Minibinder trials against a bacterial aldehyde-activating protein

The target is an aldehyde-activating protein from Bacteroidota, possibly one domain of it.

Target sequence: MNLEKCKCQNLPIDYSNFDSENFVGIDKTNGRFGEVTIRHCKNCNSFWIRYFVEYESFSESGRWFTGIIKENDIKEITPENSVEYIRSLDWYFYGGSYFRTTGKKGHGRVRVDL

Starting binder, the first incumbent: MTKEEIIRILEAIEPHLSPEGKEILELLRQGRYEEALKAYRRMRQQVDEGGGYAFFASPTEIVGNFILFVLIRRLRRILDQ

Here is the predicted structure of the unmutated complex.
């Protein structure tokens, strides 16, 4: 059997599982202003990429995506490659007013554009 | 819009900010912009991933802090120029 998954993989996400945050930067691709961070889980030592975007002109446009960064990929993450990185994961969590959820598991297309 | 204008707007609505929003404003007043932005990101994550509007004590705090969220993202744009 594989190891039991960490509490940080439970929905809704418990922000207290994360003891540090590194701000990677802003993804300006296609005019987006996506905030990219990497968070560290104090329980299992996994690192999680997080992408957040919202559009001031549109109500309920806020959305976030987060997934576990594969070993050795942390230093390769940039604001501009972050969406494709998340898309390539077997799964990620997403939520926000745009999706009308505080968290769901997903895969594939990361819906960051209007 | 300028950094100074953002701070002045936040000062005008300070009574309507949550304690977390007031702390962010104080950091901005001290010119500690990156620390203010970090505090903003932490609060935004808590709201977005868990509490939603229930994170705030009142409708007034919801409105005030969402204005703060808009203004802080504008501040990030200014700082990235």
């Amino acid at each position: 059997m594989n190891l039991e998954k960490c509490k940080c993989q439970n929905l809704p996400i418990d922000y207290s599982n994360f003891d540090s945050e590194n701000f990677v930067g802003i993804d300006k691709t296609n005019g987006r202003f996506g905030e990219v961070t990497i968070r560290h889980c104090k329980n299992c030592n996994s690192f999680w990429i997080r992408y957040f975007v919202e559009y001031e002109s549109f109500s309920e446009s806020g959305r976030w995506f987060t997934g576990i960064i594969k070993e050795n990929d942390i230093k390769e993450i940039t604001p501009e490659n972050s969406v494709e990185y998340i898309r390539s994961l077997d799964w990620y969590f997403y939520g926000g007013s745009y999706f009308r959820t505080t968290g769901k598991k997903g895969h594939g297309r990361v819906r960051v554009d209007l | 819009m300028t950094k100074e204008e953002i701070i002045r707007i936040l000062e005008a609505i300070e009574p309507h900010l949550s304690p977390e929003g007031k702390e962010i404003l104080e950091l901005l007043r001290q010119g500690r912009y990156e620390e203010a932005l970090k505090a903003y990101r932490r609060m935004r994550q808590q709201v977005d991933e868990g509490g939603g509007y229930a994170f705030f004590a009142s409708p007034t705090e919801i409105v005030g802090n969402f204005i703060l969220f808009v203004l802080i993202r504008r501040l990030r744009r200014i700082l990235d120029q």

No laboratory measurements stand behind what follows; the structures and the effects on binding are all computed predictions.

Trial 1. Three mutations enter the starting design together: D48Q on helix 3, and I72K and D80Y on helix 4. Assess whether this variant is likely to gain or lose affinity for the target.
Result: Likely to lose affinity, by a large predicted margin, so the incumbent stays. In the incumbent, Asp48 forms a salt bridge with the target's Arg50, while its backbone hydrogen-bonds to the target's Trp64. Ile72 has no steady target contact, and Asp80 sits only near the target's Ile26, Lys28 and Phe33. The model finds no trustworthy pose for the variant, so its new contacts are unknown. One plausible factor is that neutral Gln48 cannot form Asp48's salt bridge, but the three mutations are not separated.

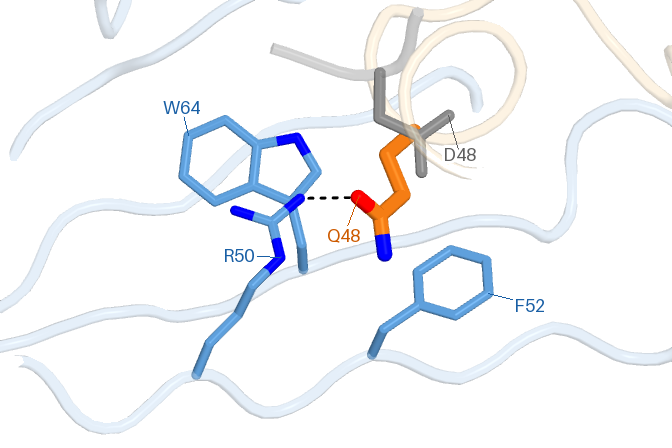
Close-up of D48Q, with the old side chain in gray, the new one in orange and the target's Arg50, Phe52 and Trp64 in blue. These views use one predicted model apiece and draw its polar contacts as dashes; the text counts only contacts that most of the models share.

Trial 2. The starting design now takes R42K and Q45M on helix 3 and I72K on helix 4. Does this combination leave the binding affinity of the binder intact?
Result: No, predicted affinity drops sharply, and the incumbent is kept. Arg42 lies against the target's Tyr15. Gln45 hydrogen-bonds to the target's Arg39 and also touches Arg50. Ile72 again has no steady partner on the target. No reliable pose emerges for the variant, so the contacts cannot say which mutation does the harm. Met45 cannot replace Gln45's side-chain hydrogen bond, which may contribute.

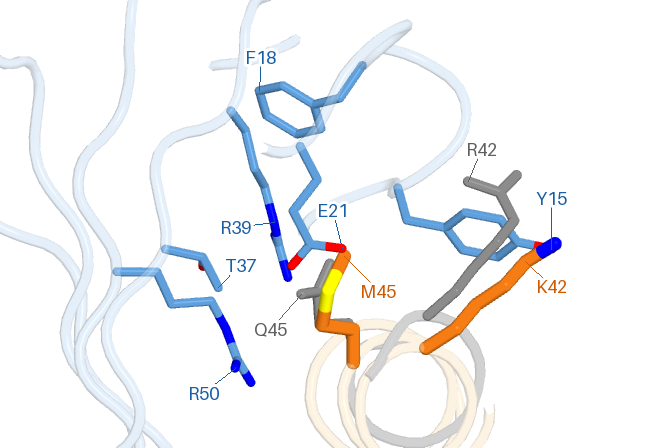
Close-up of Q45M and R42K beside the target's Tyr15, Phe18, Glu21, Thr37, Arg39 and Arg50.

Trial 3. Three neighbours on helix 3 change in the starting design: R44Y, Q45R and Q46P. With respect to the target, does this variant bind more tightly than the incumbent?
Result: No; binding is predicted to be far weaker, and the incumbent stands. Arg44 packs on the target's Phe52 and forms a salt bridge with its Glu54. Gln45 bonds to the target's Arg39, and Gln46 rests on its Tyr15. The model cannot place the variant with confidence. Proline tends to disrupt a helix, so Pro46 may disturb the whole surface, though Tyr44 and Arg45 could also be at fault.

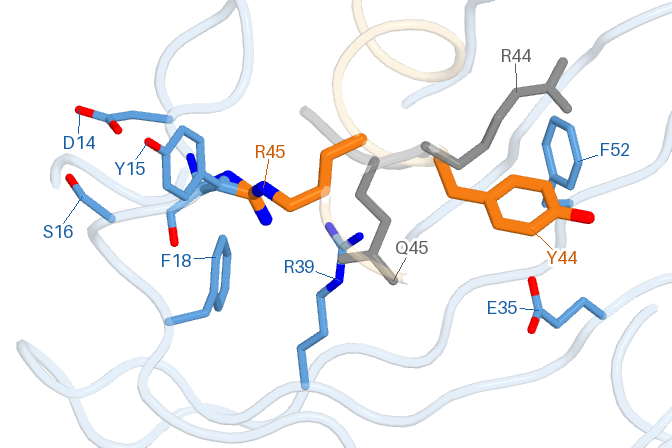
Close-up of Q45R and R44Y near the target's Asp14, Tyr15, Ser16, Phe18, Glu35, Arg39 and Phe52.

Trial 4. The starting design receives D48Q on helix 3, G50D in the loop that follows, and R77K on helix 4. Is this set likely to make the binder stickier toward the target?
Result: No, likely much less sticky, so the incumbent remains. Asp48 pairs with the target's Arg50, Gly50 merely comes near its Thr102, and Arg77 packs on its Phe33. The variant yields no dependable pose. As in trial 1, loss of Asp48's negative charge is a reasonable suspect, but D48Q has again arrived in company and its own effect stays unknown.

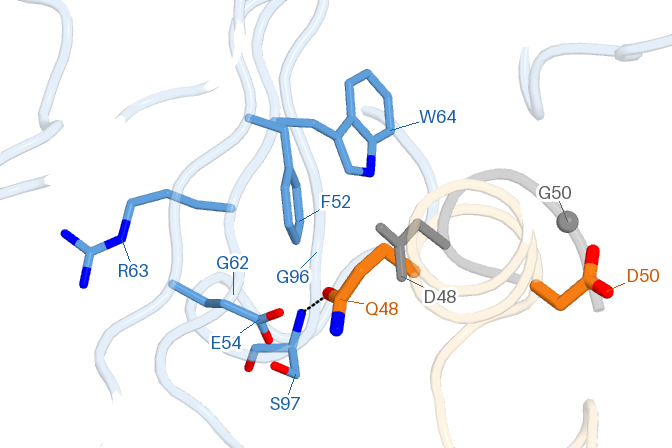
Close-up of D48Q and G50D near the target's Phe52, Glu54, Gly62, Arg63, Trp64, Gly96 and Ser97.

Trial 5. A single mutation, E49Q, is made on helix 3 of the starting design. Assess whether the E49Q variant is likely to gain or lose affinity for the target.
Result: Likely to lose affinity, with a large predicted fall; the incumbent holds. Glu49 forms salt bridges with the target's Arg39 and Arg50 and packs on its Ile13 and Trp64. Gln49 is almost the same size but carries no charge, so it cannot form those salt bridges. That is the likely reason, although the variant's pose is too uncertain to confirm it. Here, at least, the loss belongs to one mutation.

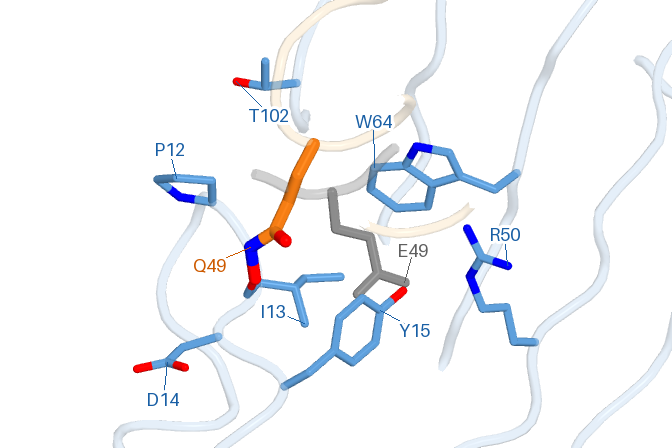
Close-up of E49Q with the target's Pro12, Ile13, Asp14, Tyr15, Arg50, Trp64 and Thr102.

Trial 6. Helix 3 of the starting design is given R42E, Q45D and E49D. Does this trio leave the binding affinity of the binder intact?
Result: No, affinity drops a long way in the prediction, and the incumbent is retained. This time there is a pose to read, and it has shifted. Glu42 loses Arg42's contact with the target's Tyr15. Asp45 gains salt bridges with the target's Arg39 and Arg50. Asp49 keeps its salt bridge with Arg50 but not the one with Arg39, and now hydrogen-bonds to Tyr15 and Trp64. Binder residue Arg41 also gives up its salt bridge with the target's Glu21. Asp is shorter than Glu, which may make position 49 a poorer fit, but the contacts do not settle the matter.

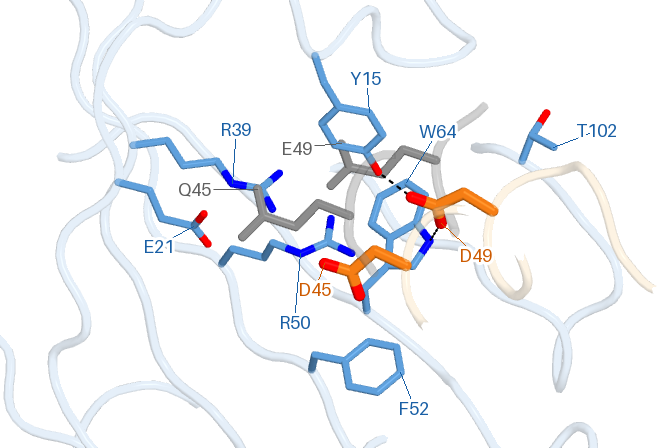
Close-up of E49D and Q45D beside the target's Tyr15, Glu21, Arg39, Arg50, Phe52, Trp64 and Thr102.

Trial 7. The starting design takes Q45M on helix 3, Y53F in a loop and R76I on helix 4. With respect to the target, does this variant bind more tightly than the incumbent?
Result: Yes, it is predicted to bind more tightly, and it becomes the new incumbent. Met45 gives up Gln45's hydrogen bond to the target's Arg39 but packs on Thr37, Arg39 and Arg50. Ile76 keeps Arg76's contacts with the target's Ile26 and Phe33 and loses Phe23. Position 53 has no steady target contact before or after. A greasy Ile against Ile26 and Phe33 is a sensible match and may help, but the gain belongs to the set. Q45M also appeared in the losing trial 2, so its value may depend on its companions.

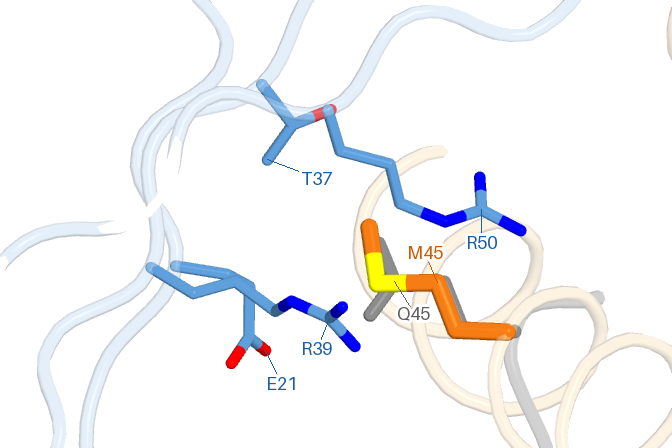
Close-up of Q45M near the target's Glu21, Thr37, Arg39 and Arg50.

Trial 8. Helix 4 of the new incumbent is loaded with aromatics: R73Y, I76Y and R77F. Is this likely to make the binder stickier toward the target?
Result: No, likely far less sticky, so the incumbent from trial 7 stays. Tyr73 keeps hydrogen bonds to the target's backbone at Phe33 and Glu54 but loses Arg73's salt bridge with Glu35. Tyr76 leaves the target's Ile26 and instead touches Phe33 and Glu35. Phe77 still packs on Phe33, as Arg77 did. Losing the greasy contact between Ile76 and Ile26 may be part of the cost; the mutations cannot be told apart.

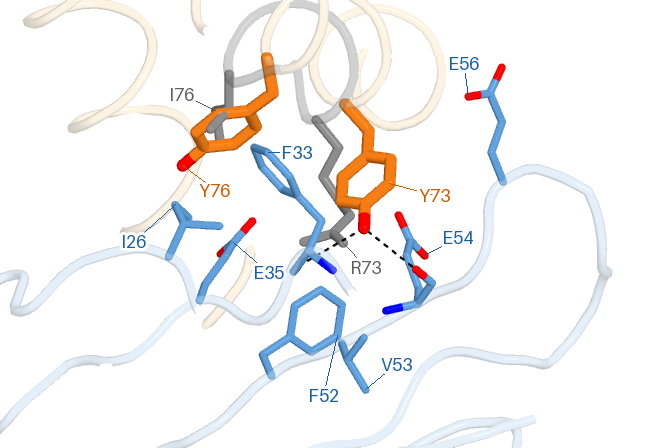
Close-up of R73Y and I76Y with the target's Ile26, Phe33, Glu35, Phe52, Val53, Glu54 and Glu56.

Trial 9. The incumbent takes K38R and R41E on helix 3 and R77M on helix 4. Assess whether this variant is likely to gain or lose affinity for the target.
Result: Likely to lose affinity, by a wide predicted margin; the incumbent stays. Glu41 still packs on the target's Phe23, as Arg41 did, but now lies close to the target's Glu35. Two negative charges repel, which offers a likely reason. Arg38 has no steady contact, while Met77 keeps Arg77's place on Phe33. Arg73 gains a salt bridge with the target's Glu54, evidently not enough to compensate.

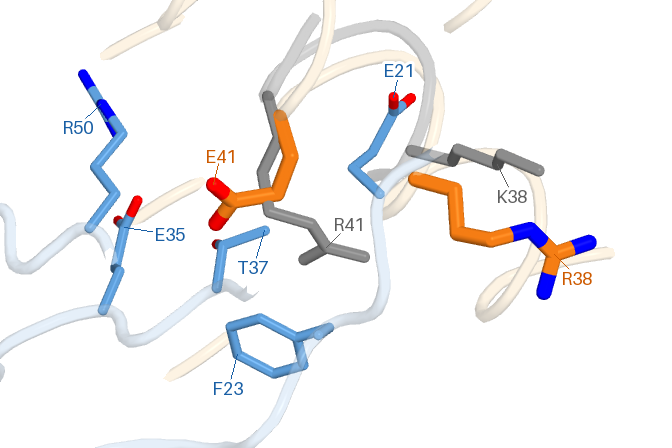
Close-up of R41E and K38R near the target's Glu21, Phe23, Glu35, Thr37 and Arg50.

Trial 10. R44Q on helix 3 joins R73Q and I76V on helix 4 of the incumbent. Does this variant leave the binding affinity of the binder intact?
Result: No, affinity is predicted to drop heavily, and the incumbent is unchanged. Arg44 forms a salt bridge with the target's Glu54, Arg73 forms one with its Glu35, and Ile76 packs on its Ile26 and Phe33. The model offers no firm pose for the replacements. Two positive charges facing acidic residues vanish at once, a plausible cause, though the trial cannot divide the blame.

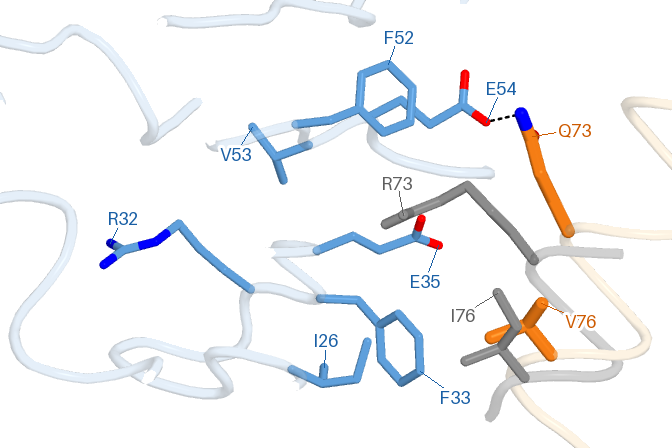
Close-up of R73Q and I76V beside the target's Ile26, Arg32, Phe33, Glu35, Phe52, Val53 and Glu54.

Trial 11. Only R77Y, on helix 4, is made in the incumbent. With respect to the target, does the R77Y variant bind more tightly than the incumbent?
Result: No; binding is predicted to be weaker, a plain loss rather than a collapse, and the incumbent stays. Tyr77 keeps Arg77's contact with the target's Phe33 and adds Lys28. The pose shifts, however: Arg73 loses its hydrogen bond to the backbone of the target's Glu54, and Asp80 leaves Phe33. The ring's own contacts perhaps do not repay what its neighbours lose.

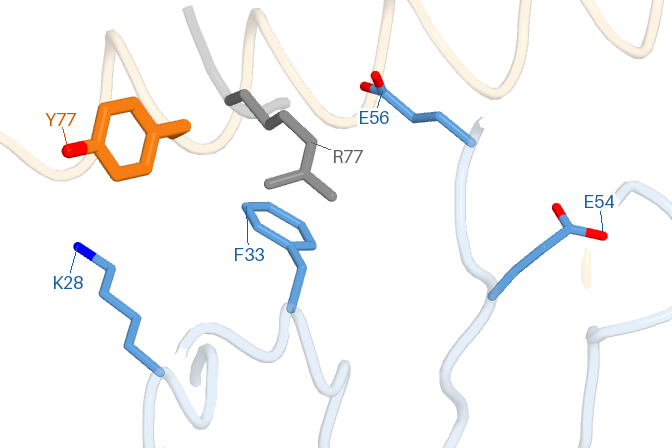
Close-up of R77Y with the target's Lys28, Phe33, Glu54 and Glu56.

Trial 12. The incumbent takes A12L on helix 1, R42K on helix 3 and R73L on helix 4. Is this set likely to make the binder stickier toward the target?
Result: Yes, likely stickier, and this variant becomes the incumbent. Leu73 gives up Arg73's salt bridge with the target's Glu35 and its hydrogen bonds to the backbone of Phe33 and Glu54, and packs on Glu54 and Glu56 instead. Lys42 loses Arg42's salt bridge with the target's Glu21, and position 12 never touches the target. Meanwhile Arg41 gains a salt bridge with Glu35, and Arg77 gains a hydrogen bond to Glu54's backbone. These arginines may cover for the lost charge at 73, but no single mutation earns the credit.

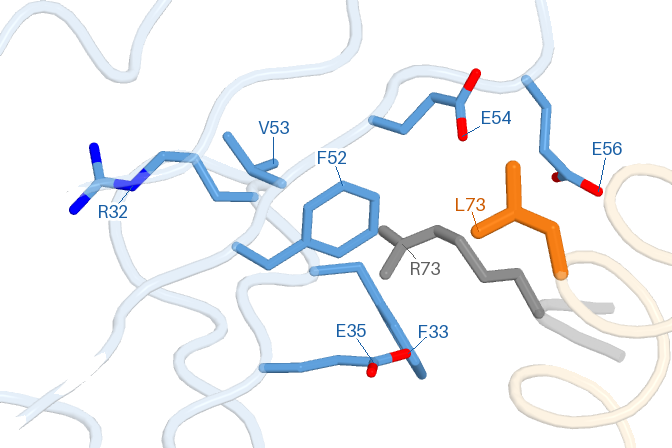
Close-up of R73L near the target's Arg32, Phe33, Glu35, Phe52, Val53, Glu54 and Glu56.

Trial 13. I72K, on helix 4, is now made alone in the incumbent. Assess whether the I72K variant is likely to gain or lose affinity for the target.
Result: Likely to lose affinity, again by a large predicted margin, so the incumbent from trial 12 stays. Ile72 has no steady target contact, whereas Lys72 forms salt bridges with the target's Glu35 and Glu54. Yet Arg41 loses its salt bridge with Glu35, and Arg77 loses its hydrogen bond to Glu54's backbone. The new positive charge may simply compete with the arginines for the same acids. New salt bridges do not guarantee a better binder.

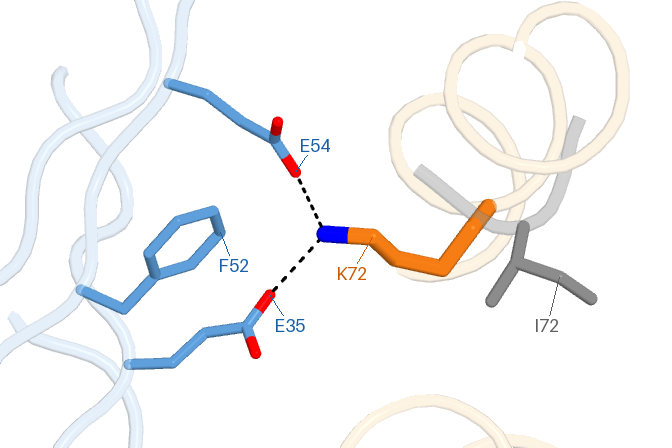
Close-up of I72K with the target's Glu35, Phe52 and Glu54.

Trial 14. Helix 3 of the incumbent takes K38E, K42I and E49F. Does this variant leave the binding affinity of the binder intact?
Result: No, a steep drop is predicted, and the incumbent stays. Lys38 and Lys42 lie only loosely near the target's Glu21, but Glu49 holds salt bridges with Arg39 and Arg50. No convincing pose is found for the variant. Phe49 has no charge to offer those arginines, a likely contributor that agrees with E49Q in trial 5.

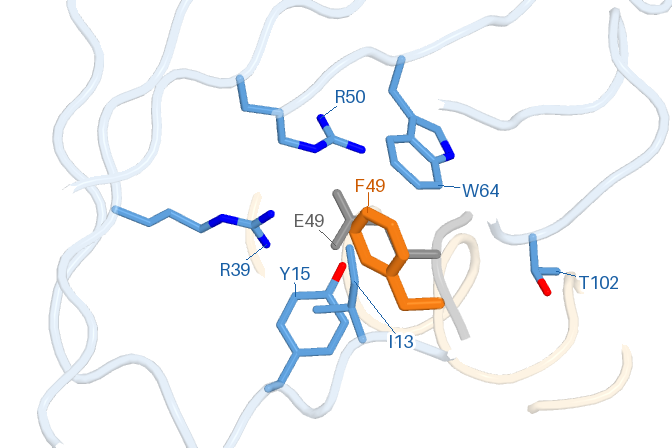
Close-up of E49F, laid onto the earlier design's pose, with the target's Ile13, Tyr15, Arg39, Arg50, Trp64 and Thr102.

Trial 15. The incumbent receives R44T on helix 3 with R77A and D80Y on helix 4. With respect to the target, does this variant bind more tightly than the incumbent?
Result: No; binding is predicted to be much weaker, and the incumbent stands. Arg44 forms a salt bridge with the target's Glu54, Arg77 with its Glu56, and Asp80 with its Lys28. The variant's pose cannot be trusted. Thr44 and Ala77 are small and neutral, so losing two positive charges beside acidic residues may explain the fall. The part played by Tyr80 is unresolved.

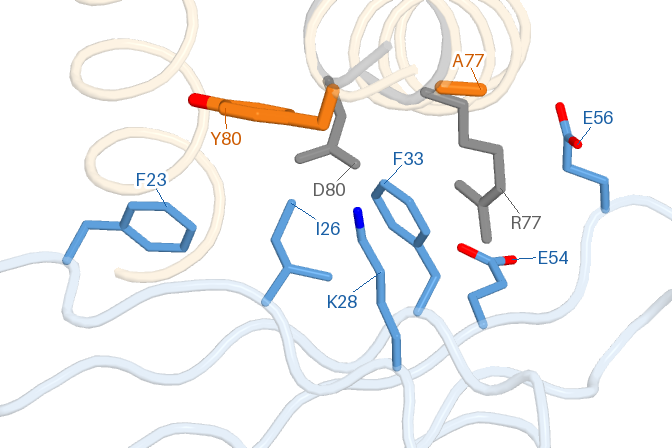
Close-up of R77A and D80Y, laid onto the earlier design's pose, with the target's Phe23, Ile26, Lys28, Phe33, Glu54 and Glu56.

Trial 16. K42Y and R44K on helix 3 are combined with R77L on helix 4 of the incumbent. Is this likely to make the binder stickier toward the target?
Result: No, likely far less sticky; the incumbent is kept. Lys42 is only near the target's Glu21, while Arg44 and Arg77 pair with Glu54 and Glu56. The model again gives no secure pose. Lys44 preserves the positive charge, but Leu77 cannot form a salt bridge with Glu56, which may matter more.

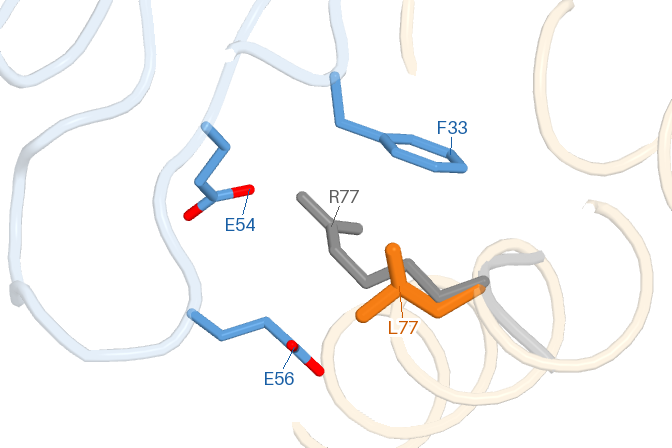
Close-up of R77L, laid onto the earlier design's pose, with the target's Phe33, Glu54 and Glu56.

Trial 17. D80Y, near the end of helix 4, is made alone in the incumbent. Assess whether the D80Y variant is likely to gain or lose affinity for the target.
Result: Likely to gain affinity, and the variant becomes the incumbent. Asp80 forms a salt bridge with the target's Lys28 and packs on its Phe33. Tyr80 gives up both, packs on Phe23 and Ile26, and hydrogen-bonds to Lys28 through its backbone. An aromatic ring suits those greasy neighbours, a likely reason for the gain. It comes even though Arg41 loses its salt bridge with Glu35. The same mutation sat in the losing sets of trials 1 and 15, so its companions there are the likelier culprits.

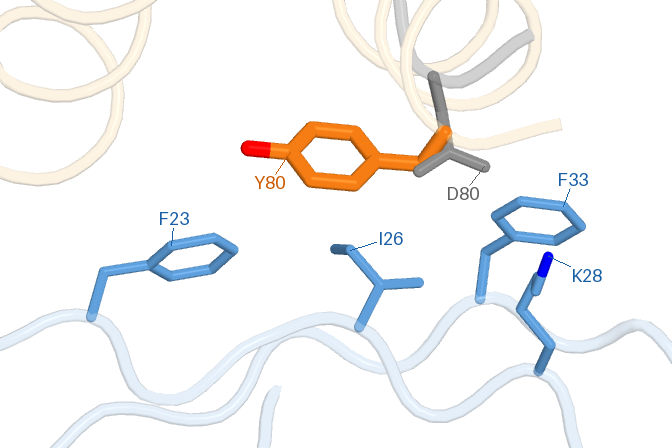
Close-up of D80Y with the target's Phe23, Ile26, Lys28 and Phe33.

Trial 18. Helix 3 of the incumbent takes K38D, R41Q and M45Y. Does this variant leave the binding affinity of the binder intact?
Result: No, affinity is predicted to drop severely, and the incumbent from trial 17 stays. Asp38 gains a hydrogen bond to the backbone of the target's Phe23, and Gln41 gains one to Glu35 while leaving Phe23. Tyr45 still packs on Arg39 and Arg50 but loses Met45's contacts with Tyr15 and Thr37. Asp48's backbone also loses its hydrogen bond to Trp64. The lost packing may outweigh the new polar contacts, though the three mutations remain entangled.

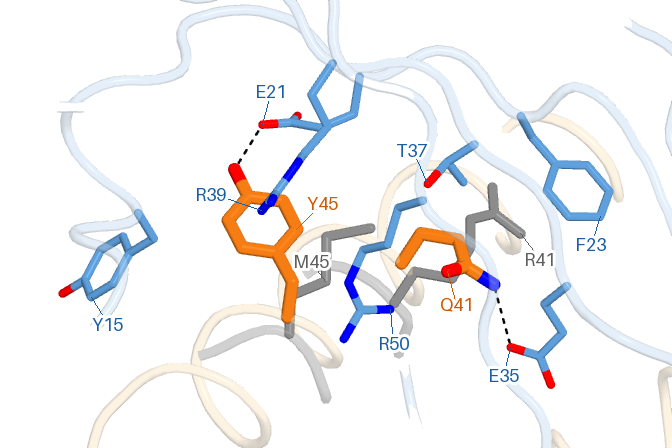
Close-up of M45Y and R41Q beside the target's Tyr15, Glu21, Phe23, Glu35, Thr37, Arg39 and Arg50.

The overall best is therefore the design from trial 17, predicted to be far better than the start. It carries A12L, R42K, Q45M, Y53F, R73L, R76I and D80Y.

Final binder: MTKEEIIRILELIEPHLSPEGKEILELLRQGRYEEALKAYRKMRMQVDEGGGFAFFASPTEIVGNFILFVLILRLIRILYQ

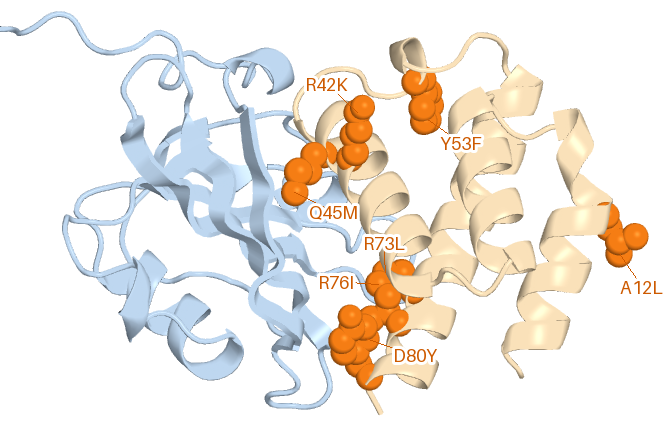
The whole final complex, with the target in pale blue, the binder in pale orange and the side chains that differ from the start as orange spheres.

What this target wants from a binder

The predictions favor two helices with different jobs. On helix 3, position 49 wants a Glu for the target's Arg39 and Arg50: removing its charge alone is costly, and Asp and Phe also lose in company. Position 44 seems to want Arg, facing Phe52 and Glu54, since Tyr, Gln, Thr and even Lys all sit in losing sets. Position 45 can use Met, packed among Tyr15, Thr37, Arg39 and Arg50, though its benefit was never isolated. Arg41 is best left alone, and a negative charge there risks meeting Glu35.

On helix 4, the clearest gain is Tyr80, an aromatic side chain over Phe23 and Ile26. Ile76 suits the same greasy area, and Leu73 is accepted beside Glu54 and Glu56, both with support only from combinations. Arg77 is worth keeping: Tyr alone is worse, and every other replacement tried sits in a losing set. Position 72 should stay greasy, because Lys loses there even as it gains salt bridges. Above all, avoid trading away charges that pair with the target's arginines, and judge a new contact by what its neighbours give up.